Researcher: The target is a cupin type-1 domain-containing protein from Terriglobales, possibly just one domain of it. Its sequence is: MKRLIPALALALASSFVAAQTGGITVWSKGMPPDGIKGKAEFGDHELSISHREKDGRAELHKTKADVMVIQSGTATLVSGGEVIDPVPTAPNEIQGSGIRNGTKRTVGPGDVIEIPIGVPHQFFLAPGTQITYVVVKVVKQP

The binder is a nanobody that starts as: QVQLQESGGGLVQAGGSLRLSCAASGSIIGDRLAGWYRQAPGKQREFVAISSKKGANYAGSVKGRFTISRDNAKNTVYLQMNSLEPEDTAVYYCNVFVGAKDYWGQGTQVTVSA

A model of the two together, with the target as the first chain:
Amino acid sequence: MKRLIPALALALASSFVAAQTGGITVWSKGMPPDGIKGKAEFGDHELSISHREKDGRAELHKTKADVMVIQSGTATLVSGGEVIDPVPTAPNEIQGSGIRNGTKRTVGPGDVIEIPIGVPHQFFLAPGTQITYVVVKVVKQP
Amino acid sequence: QVQLQESGGGLVQAGGSLRLSCAASGSIIGDRLAGWYRQAPGKQREFVAISSKKGANYAGSVKGRFTISRDNAKNTVYLQMNSLEPEDTAVYYCNVFVGAKDYWGQGTQVTVSA
Repeated sequence: MKRLIPALALALASSFVAAQTGGITVWSKGMPPDGIKGKAEFGDHELSISHREKDGRAELHKTKADVMVIQSGTATLVSGGEVIDPVPTAPNEIQGSGIRNGTKRTVGPGDVIEIPIGVPHQFFLAPGTQITYVVVKVVKQP
Repeated sequence: QVQLQESGGGLVQAGGSLRLSCAASGSIIGDRLAGWYRQAPGKQREFVAISSKKGANYAGSVKGRFTISRDNAKNTVYLQMNSLEPEDTAVYYCNVFVGAKDYWGQGTQVTVSA
């Protein structure tokens, strides 16, 4: 029996908003609660878990800072510089094919990384490796 | 440095159109990010549109009505605003993002009357 992958009908940009008012949300063992498919949005911040098995795109967030906590795996993080071939992918969100004039560093479990608003960043992975990390995006305050 | 000059604002009735222009100084257009933000009275400045050489993106409230474009030879970014609504009334600011820093023009007033 062949399985169909229903890829196209779900592409619409719906971030899930946590429904709890006044309560906490626990991501047990770093796993998203049921009903969260990508990220949870709370107005002034967002929470997600990222998993990579391939190089990432260059990313730039014009209104959000990243706080990342590496849970497992390793990667090379390139940051700073300028995004190559920038493409606006959503309001205040830029991706690109690479970073020109960035600084490289290796990151691994237990590292806590802060990436200021507007700073390009990109992950590179050695073949056969992965990296998994918590991302908190802190939204620019007025 | 980068200096930006907006023009093309004014008073228009609902359903009408305006075209905003932003002339930039220096060597800027290439593959750099340029866009438009707006600020209505009593509100925070909000995103309207942004472009690069490779594409553009829009706020949901203006998608389908506004079109950003650029003319690299003239170092100019445009915002074509169609089907204007009173809720579009605001000061519109040109923005260029270079080296992790936002540059802003002085703004041009757009007023849409019912």

Where does it sit?

Modeller: It lies across strands and loops, covering the target's proline-rich stretch from D85 to I94 and a neighbouring patch around L60 and K62. All structures and binding effects here are computed predictions, not laboratory measurements. Numbering is sequential along each chain rather than by an antibody scheme.

Researcher: The first step is L33V, in the binder's CDR1. What happens?

Modeller: Predicted binding is reduced. L33 rests against the target's P86 and I94, a nonpolar surface suited to leucine. The shorter valine may reach it less well in this design, but the variant cannot be placed reliably enough to tell.

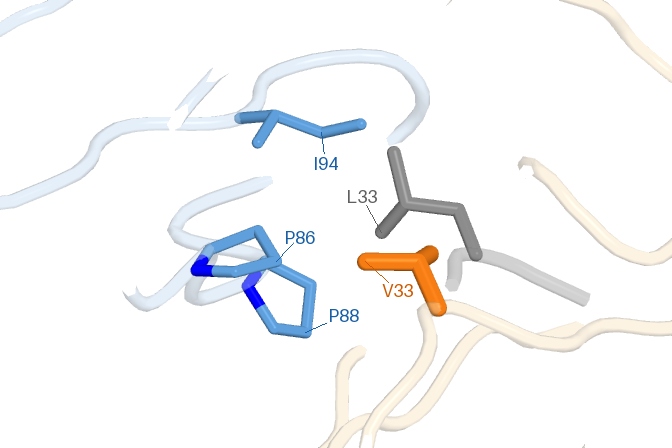
L33V beside target P86, P88 and I94, with the old side chain gray, the new one orange and target residues blue. Dashes in these pictures mark polar contacts in a single prediction; a bond that most other predictions lack is treated as absent in the text.

Researcher: What about I50P in CDR2 with F97W in CDR3?

Modeller: The pair is predicted to be strongly deleterious. I50 meets the target's P88, and F97 covers its L60, K62 and G118. The variant's binding position is uncertain. Proline could distort the binder's backbone and tryptophan could crowd the patch, but their effects cannot be separated.

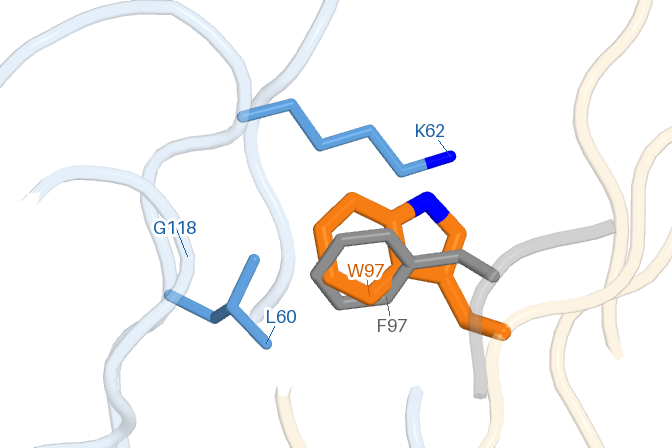
F97W with target L60, K62 and G118.

Researcher: And D31L in CDR1 with N57M in CDR2?

Modeller: That gives a predicted loss, so the starting design remains the current lead. D31 touches target P86, while N57 lies against P88 and A90 and hydrogen-bonds to the T89 backbone. Both replacements remove polar groups, but without a dependable model of the complex, the cause stays open.

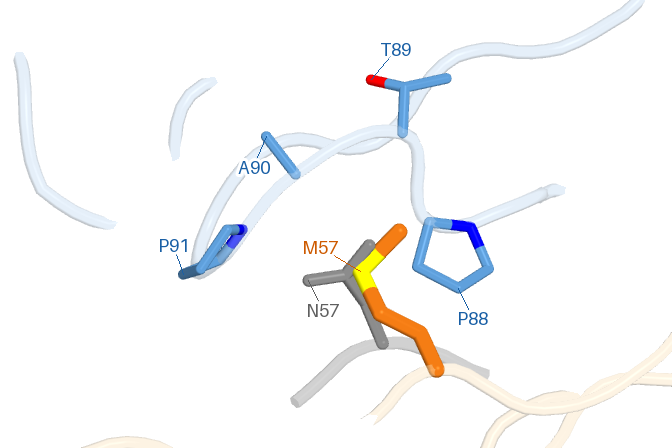
N57M with target P88, T89, A90 and P91.

Researcher: How do I50D, S52V and N57E in CDR2 fare with D102Q in CDR3?

Modeller: The modelled interaction gets much weaker, and no clear arrangement emerges. In the current lead, S52 and N57 hydrogen-bond to the target's backbone, and D102 forms a salt bridge with its K62. The substitutions disturb those groups and put negative charges near nonpolar target P88, where shedding water would probably be costly.

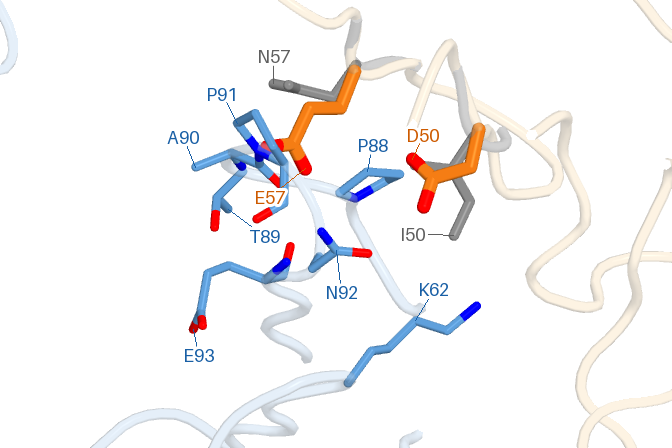
N57E and I50D laid onto the earlier design's pose, near target K62 and P88 through E93.

Researcher: What do K53R and N57V, both in CDR2, do?

Modeller: Predicted binding is improved, and this becomes the current lead. Position 53 has no lasting target contact before or after. V57 gives up the hydrogen bond to target T89, keeps P88 and A90, and adds P91. Binder F97 gains target I94, while S52 loses P86 and K54 loses D85. Valine plausibly suits those proline rings, though a contribution from R53 cannot be excluded.

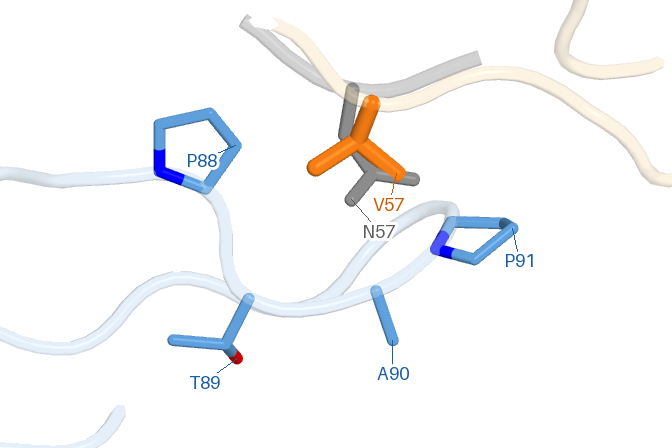
N57V with target P88, T89, A90 and P91.

Researcher: Staying in CDR2, what about S52T?

Modeller: It is predicted to be very damaging. S52 touches target P88; threonine keeps that, adds P86 and hydrogen-bonds to its backbone. Binder Y37 and K54 also gain contacts, while F97 loses target I94. These mostly added contacts do not explain so large a loss.

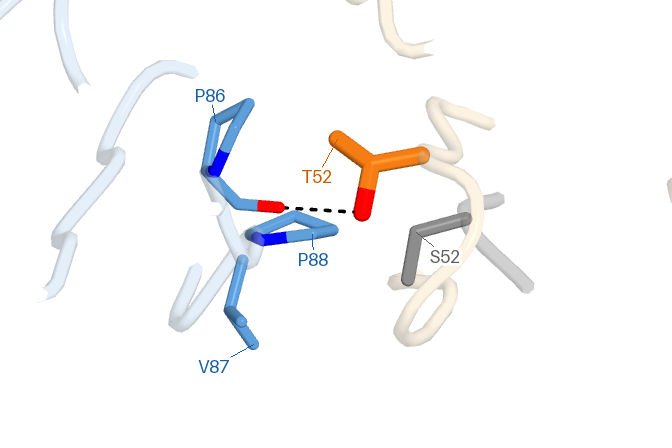
S52T with target P86, V87 and P88.

Researcher: And F97L, in CDR3?

Modeller: The modelled interaction gets weaker. F97 spans the target's L60, K62 and I94, whereas leucine reaches only L60. Binder N95 gains a hydrogen bond to K62, apparently not enough to compensate. The broad ring seems better at covering this patch, which includes the lysine's hydrocarbon stem.

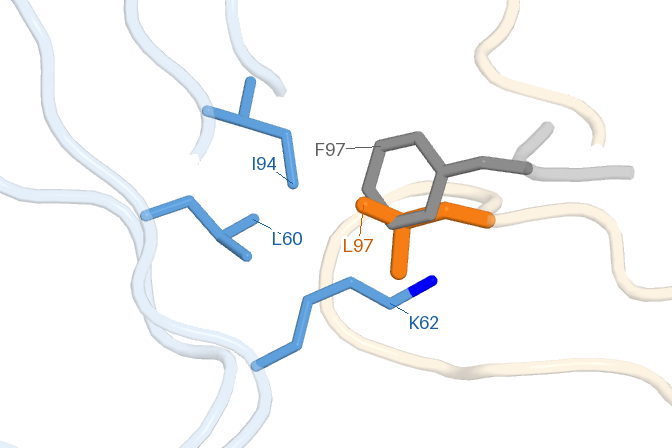
F97L with target L60, K62 and I94.

Researcher: The next step spans all three CDRs, with L33V, I50F, V57R and D102S. How does it fare?

Modeller: There is a large predicted loss, with no trustworthy placement. Binder L33, I50 and V57 all converge on target P88, and D102 pairs with K62. Phenylalanine and arginine might overfill the space around that proline, but no single substitution can be blamed.

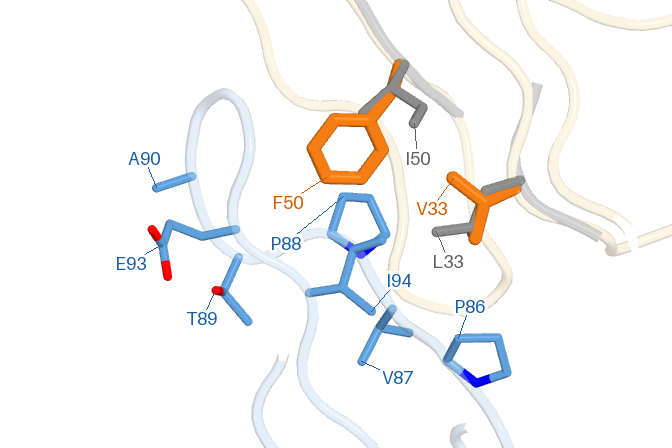
L33V and I50F laid onto the earlier design's pose, near target P86 through A90, E93 and I94.

Researcher: What does V57I do alone?

Modeller: Predicted binding is sharply reduced. V57 sits against target P88, A90 and P91, and isoleucine is similarly greasy and only one carbon larger. That suggests shape matters here beyond hydrophobicity, although the variant's geometry is too uncertain to show a clash.

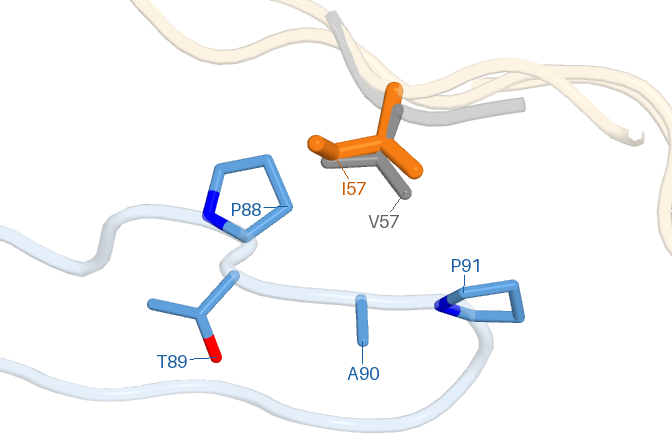
V57I with target P88, T89, A90 and P91.

Researcher: How about L33W, S52A, A59P and F97Y together?

Modeller: The set is predicted to be highly deleterious. L33 contacts target P86, P88 and I94, S52 meets P88, A59 in CDR2 grazes P91, and F97 covers L60, K62 and I94. The new contacts are unresolved. Larger rings may compete for room near I94, or proline may strain CDR2.

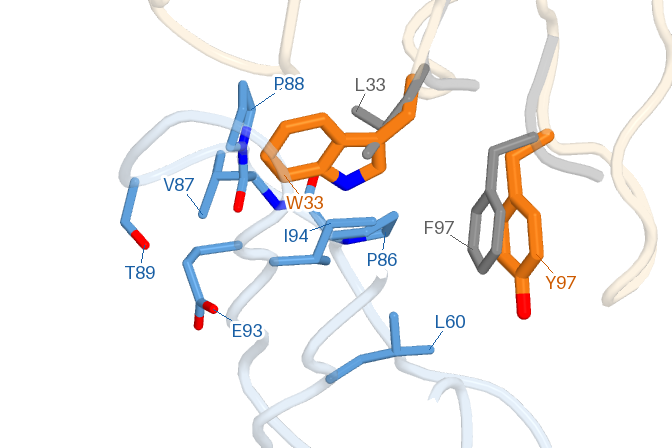
F97Y and L33W laid onto the earlier design's pose, near target L60, P86, P88 and I94.

Researcher: And I50M, in CDR2?

Modeller: It is predicted to be beneficial and joins the current lead. Methionine rests on target P88 just as isoleucine does, and binder S52 picks up V87. A flexible, unbranched chain may settle against the proline more comfortably, though the contacts alone say little.

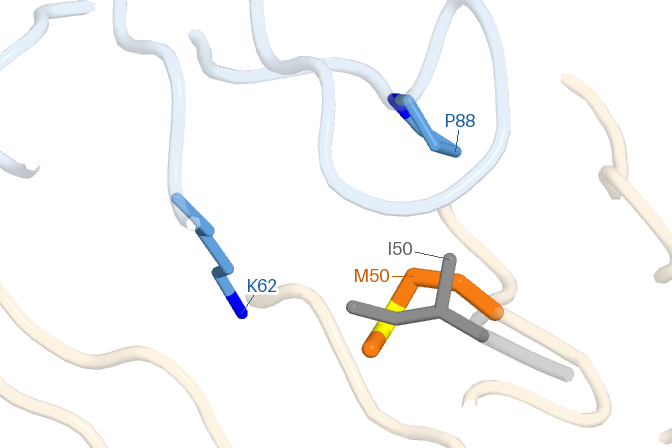
I50M with target K62 and P88.

Researcher: What does L33V do on this background?

Modeller: It is predicted to be roughly neutral, and leucine stays. Valine retains target P86 and I94 but loses V87. Binder M50 gains target N92 and E93, and Y37 bonds to K62, while F47, S52 and V57 shed contacts. Methionine may compensate for the shorter side chain, which could explain the contrast with the first step.

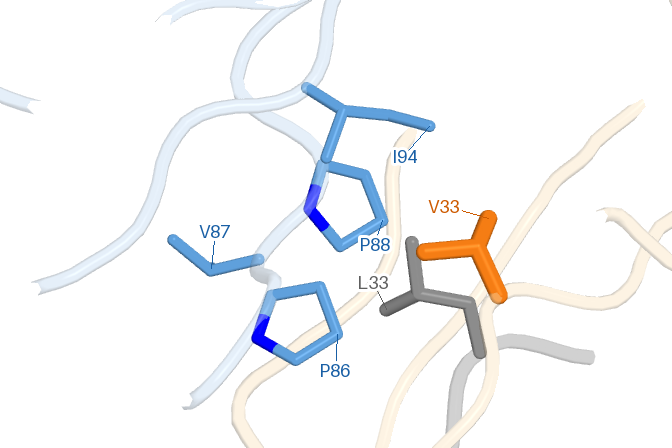
L33V with target P86, V87, P88 and I94.

Researcher: What if R32K and L33V in CDR1 come with S52T in CDR2 and A100Y in CDR3?

Modeller: The modelled interaction gets stronger, and all four enter the current lead. A100 only brushes target G81 and E82, whereas tyrosine lies against G80, G81 and P120 and hydrogen-bonds to the G81 backbone. Glycines leave the backbone accessible to a flat ring. T52 trades target V87 for P86 and P88, bonding to the P86 backbone. V33 keeps only I94, and position 32 has no persistent contact either way.

Tyrosine is a tempting explanation, given how L33V and S52T fare alone, but this step does not isolate it.

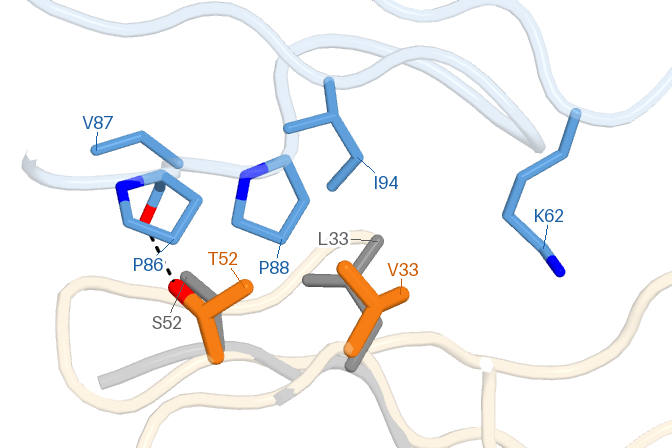
S52T and L33V, with the old binder laid onto the new pose, near target K62, P86, V87, P88 and I94.

Researcher: What follows from G55P in CDR2 with N95G, F97Y and Y100A in CDR3?

Modeller: A large predicted loss follows, and the binder's position becomes unclear. In the current lead, G55 skims target P88, N95 hydrogen-bonds to K62, and F97 meets L60 and G118. Glycine cannot supply that side-chain bond, and alanine cannot match tyrosine's reach over G80, G81 and P120. The new proline and the hydroxyl at 97 might also contribute.

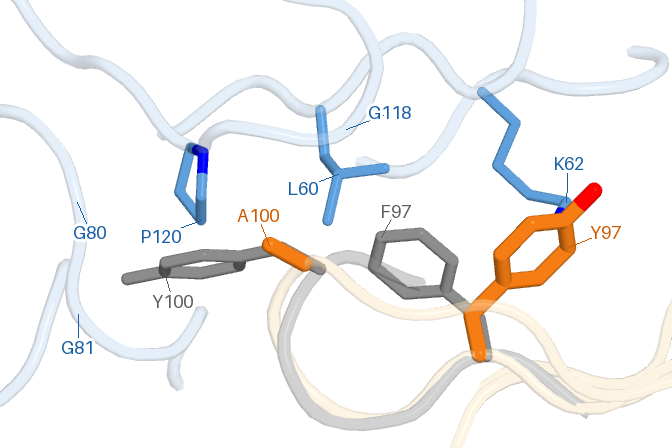
Y100A and F97Y laid onto the earlier design's pose, near target L60, K62, G80, G81, G118 and P120.

Researcher: And Y100L with D102P, both in CDR3?

Modeller: Together they are predicted to be severely damaging. Leucine lacks the ring and hydroxyl that Y100 presents to target G80, G81 and P120. Proline removes the charge facing K62 and may bend CDR3. Both are inferences, since the variant has no reliable bound structure.

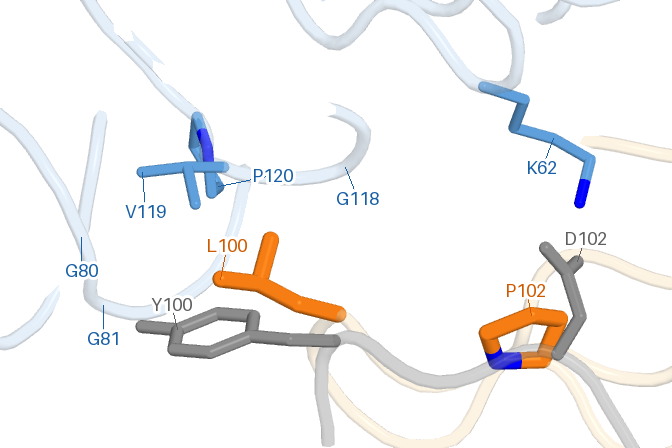
Y100L and D102P laid onto the earlier design's pose, near target K62, G80, G81 and P120.

Researcher: What about V57Y, N95Q, Y100L and D102S?

Modeller: Predicted binding is greatly reduced, and the new contacts cannot be assigned. A bulky ring replaces valine beside target P88, A90 and P91, the tyrosine at G81 is gone, and K62's partners N95 and D102 both change. The cost could be shared among them.

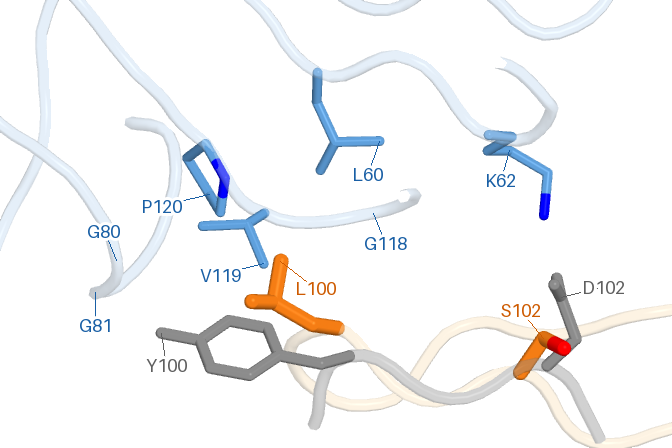
Y100L and D102S laid onto the earlier design's pose, near target L60, K62, G80, G81 and P120.

Researcher: How does D102S fare by itself?

Modeller: It is predicted to be tolerated, with binding about unchanged, so the current lead keeps aspartate. The salt bridge to target K62 gives way to a glancing contact. However, binder Y37 gains a hydrogen bond to that lysine, F97 leans against it, and K54 reaches target P86. Other partners can apparently make up for the lost charge.

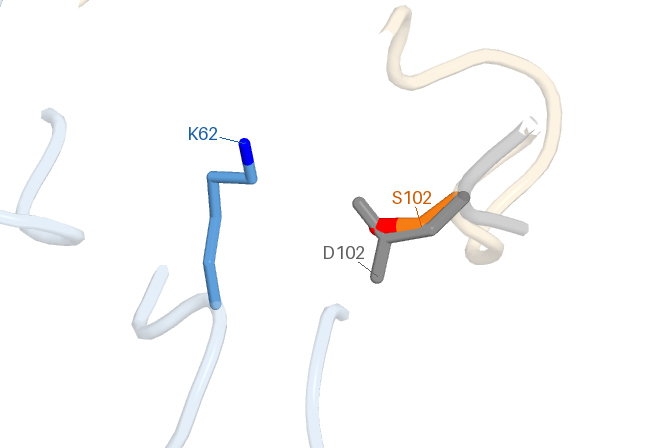
D102S with target K62.

Researcher: And S51R, G55M and Y58S in CDR2, with Y100R in CDR3?

Modeller: The modelled interaction gets far weaker. Binder positions 51 and 58 still only graze target P88 and P91, respectively, while M55 settles on V87 and P88. R100 keeps target P120 but swaps G80 and G81 for G118 and V119, losing the backbone hydrogen bond. Framework contacts shift, and M50 leaves K62. Losing the tyrosine's fit may matter, though the CDR2 substitutions could too.

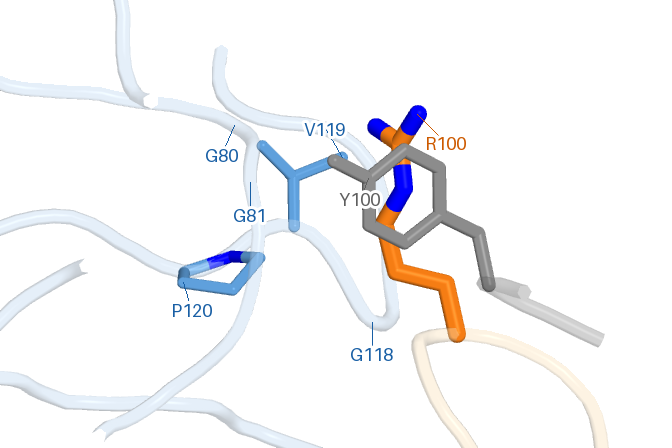
Y100R with target G80, G81, G118, V119 and P120.

Researcher: Which design is best overall?

Modeller: It is the one carrying R32K, L33V, I50M, S52T, K53R, N57V and A100Y. Its predicted binding is much improved over the start, and its interface is modelled with confidence. Its sequence is: QVQLQESGGGLVQAGGSLRLSCAASGSIIGDKVAGWYRQAPGKQREFVAMSTRKGAVYAGSVKGRFTISRDNAKNTVYLQMNSLEPEDTAVYYCNVFVGYKDYWGQGTQVTVSA

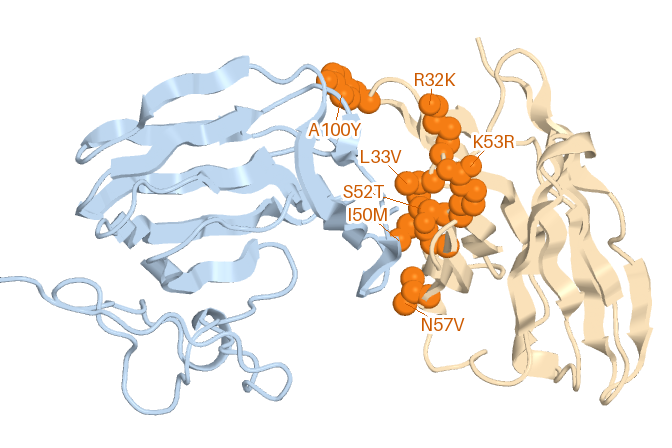
The whole final complex, with the target pale blue, the binder pale orange and side chains that differ from the start as orange spheres.

Researcher: So what does this target want from a binder?

Modeller: The predictions favor closely fitted, largely nonpolar side chains along its proline-rich stretch. Binder V57 covers target P88, A90 and P91, flexible M50 spans K62, P88, N92 and I94, and V33 meets I94. T52 bonds to the P86 backbone, but is favored only in combination. The framework helps, with F47 against target P91 and Y37 bonded to N92.

In CDR3, they favor aromatic rings: F97 over target L60 and G118, and Y100 across G80, G81 and P120. Target K62 takes polar partners, here N95 and D102, although the charge at 102 appears dispensable.

They argue against enlarging V57, even to isoleucine, and against trading F97's ring for leucine. Less certainly, because the evidence comes from combined substitutions, they disfavor replacing Y100, adding prolines to the CDRs, and placing charges or bulky rings around target P88.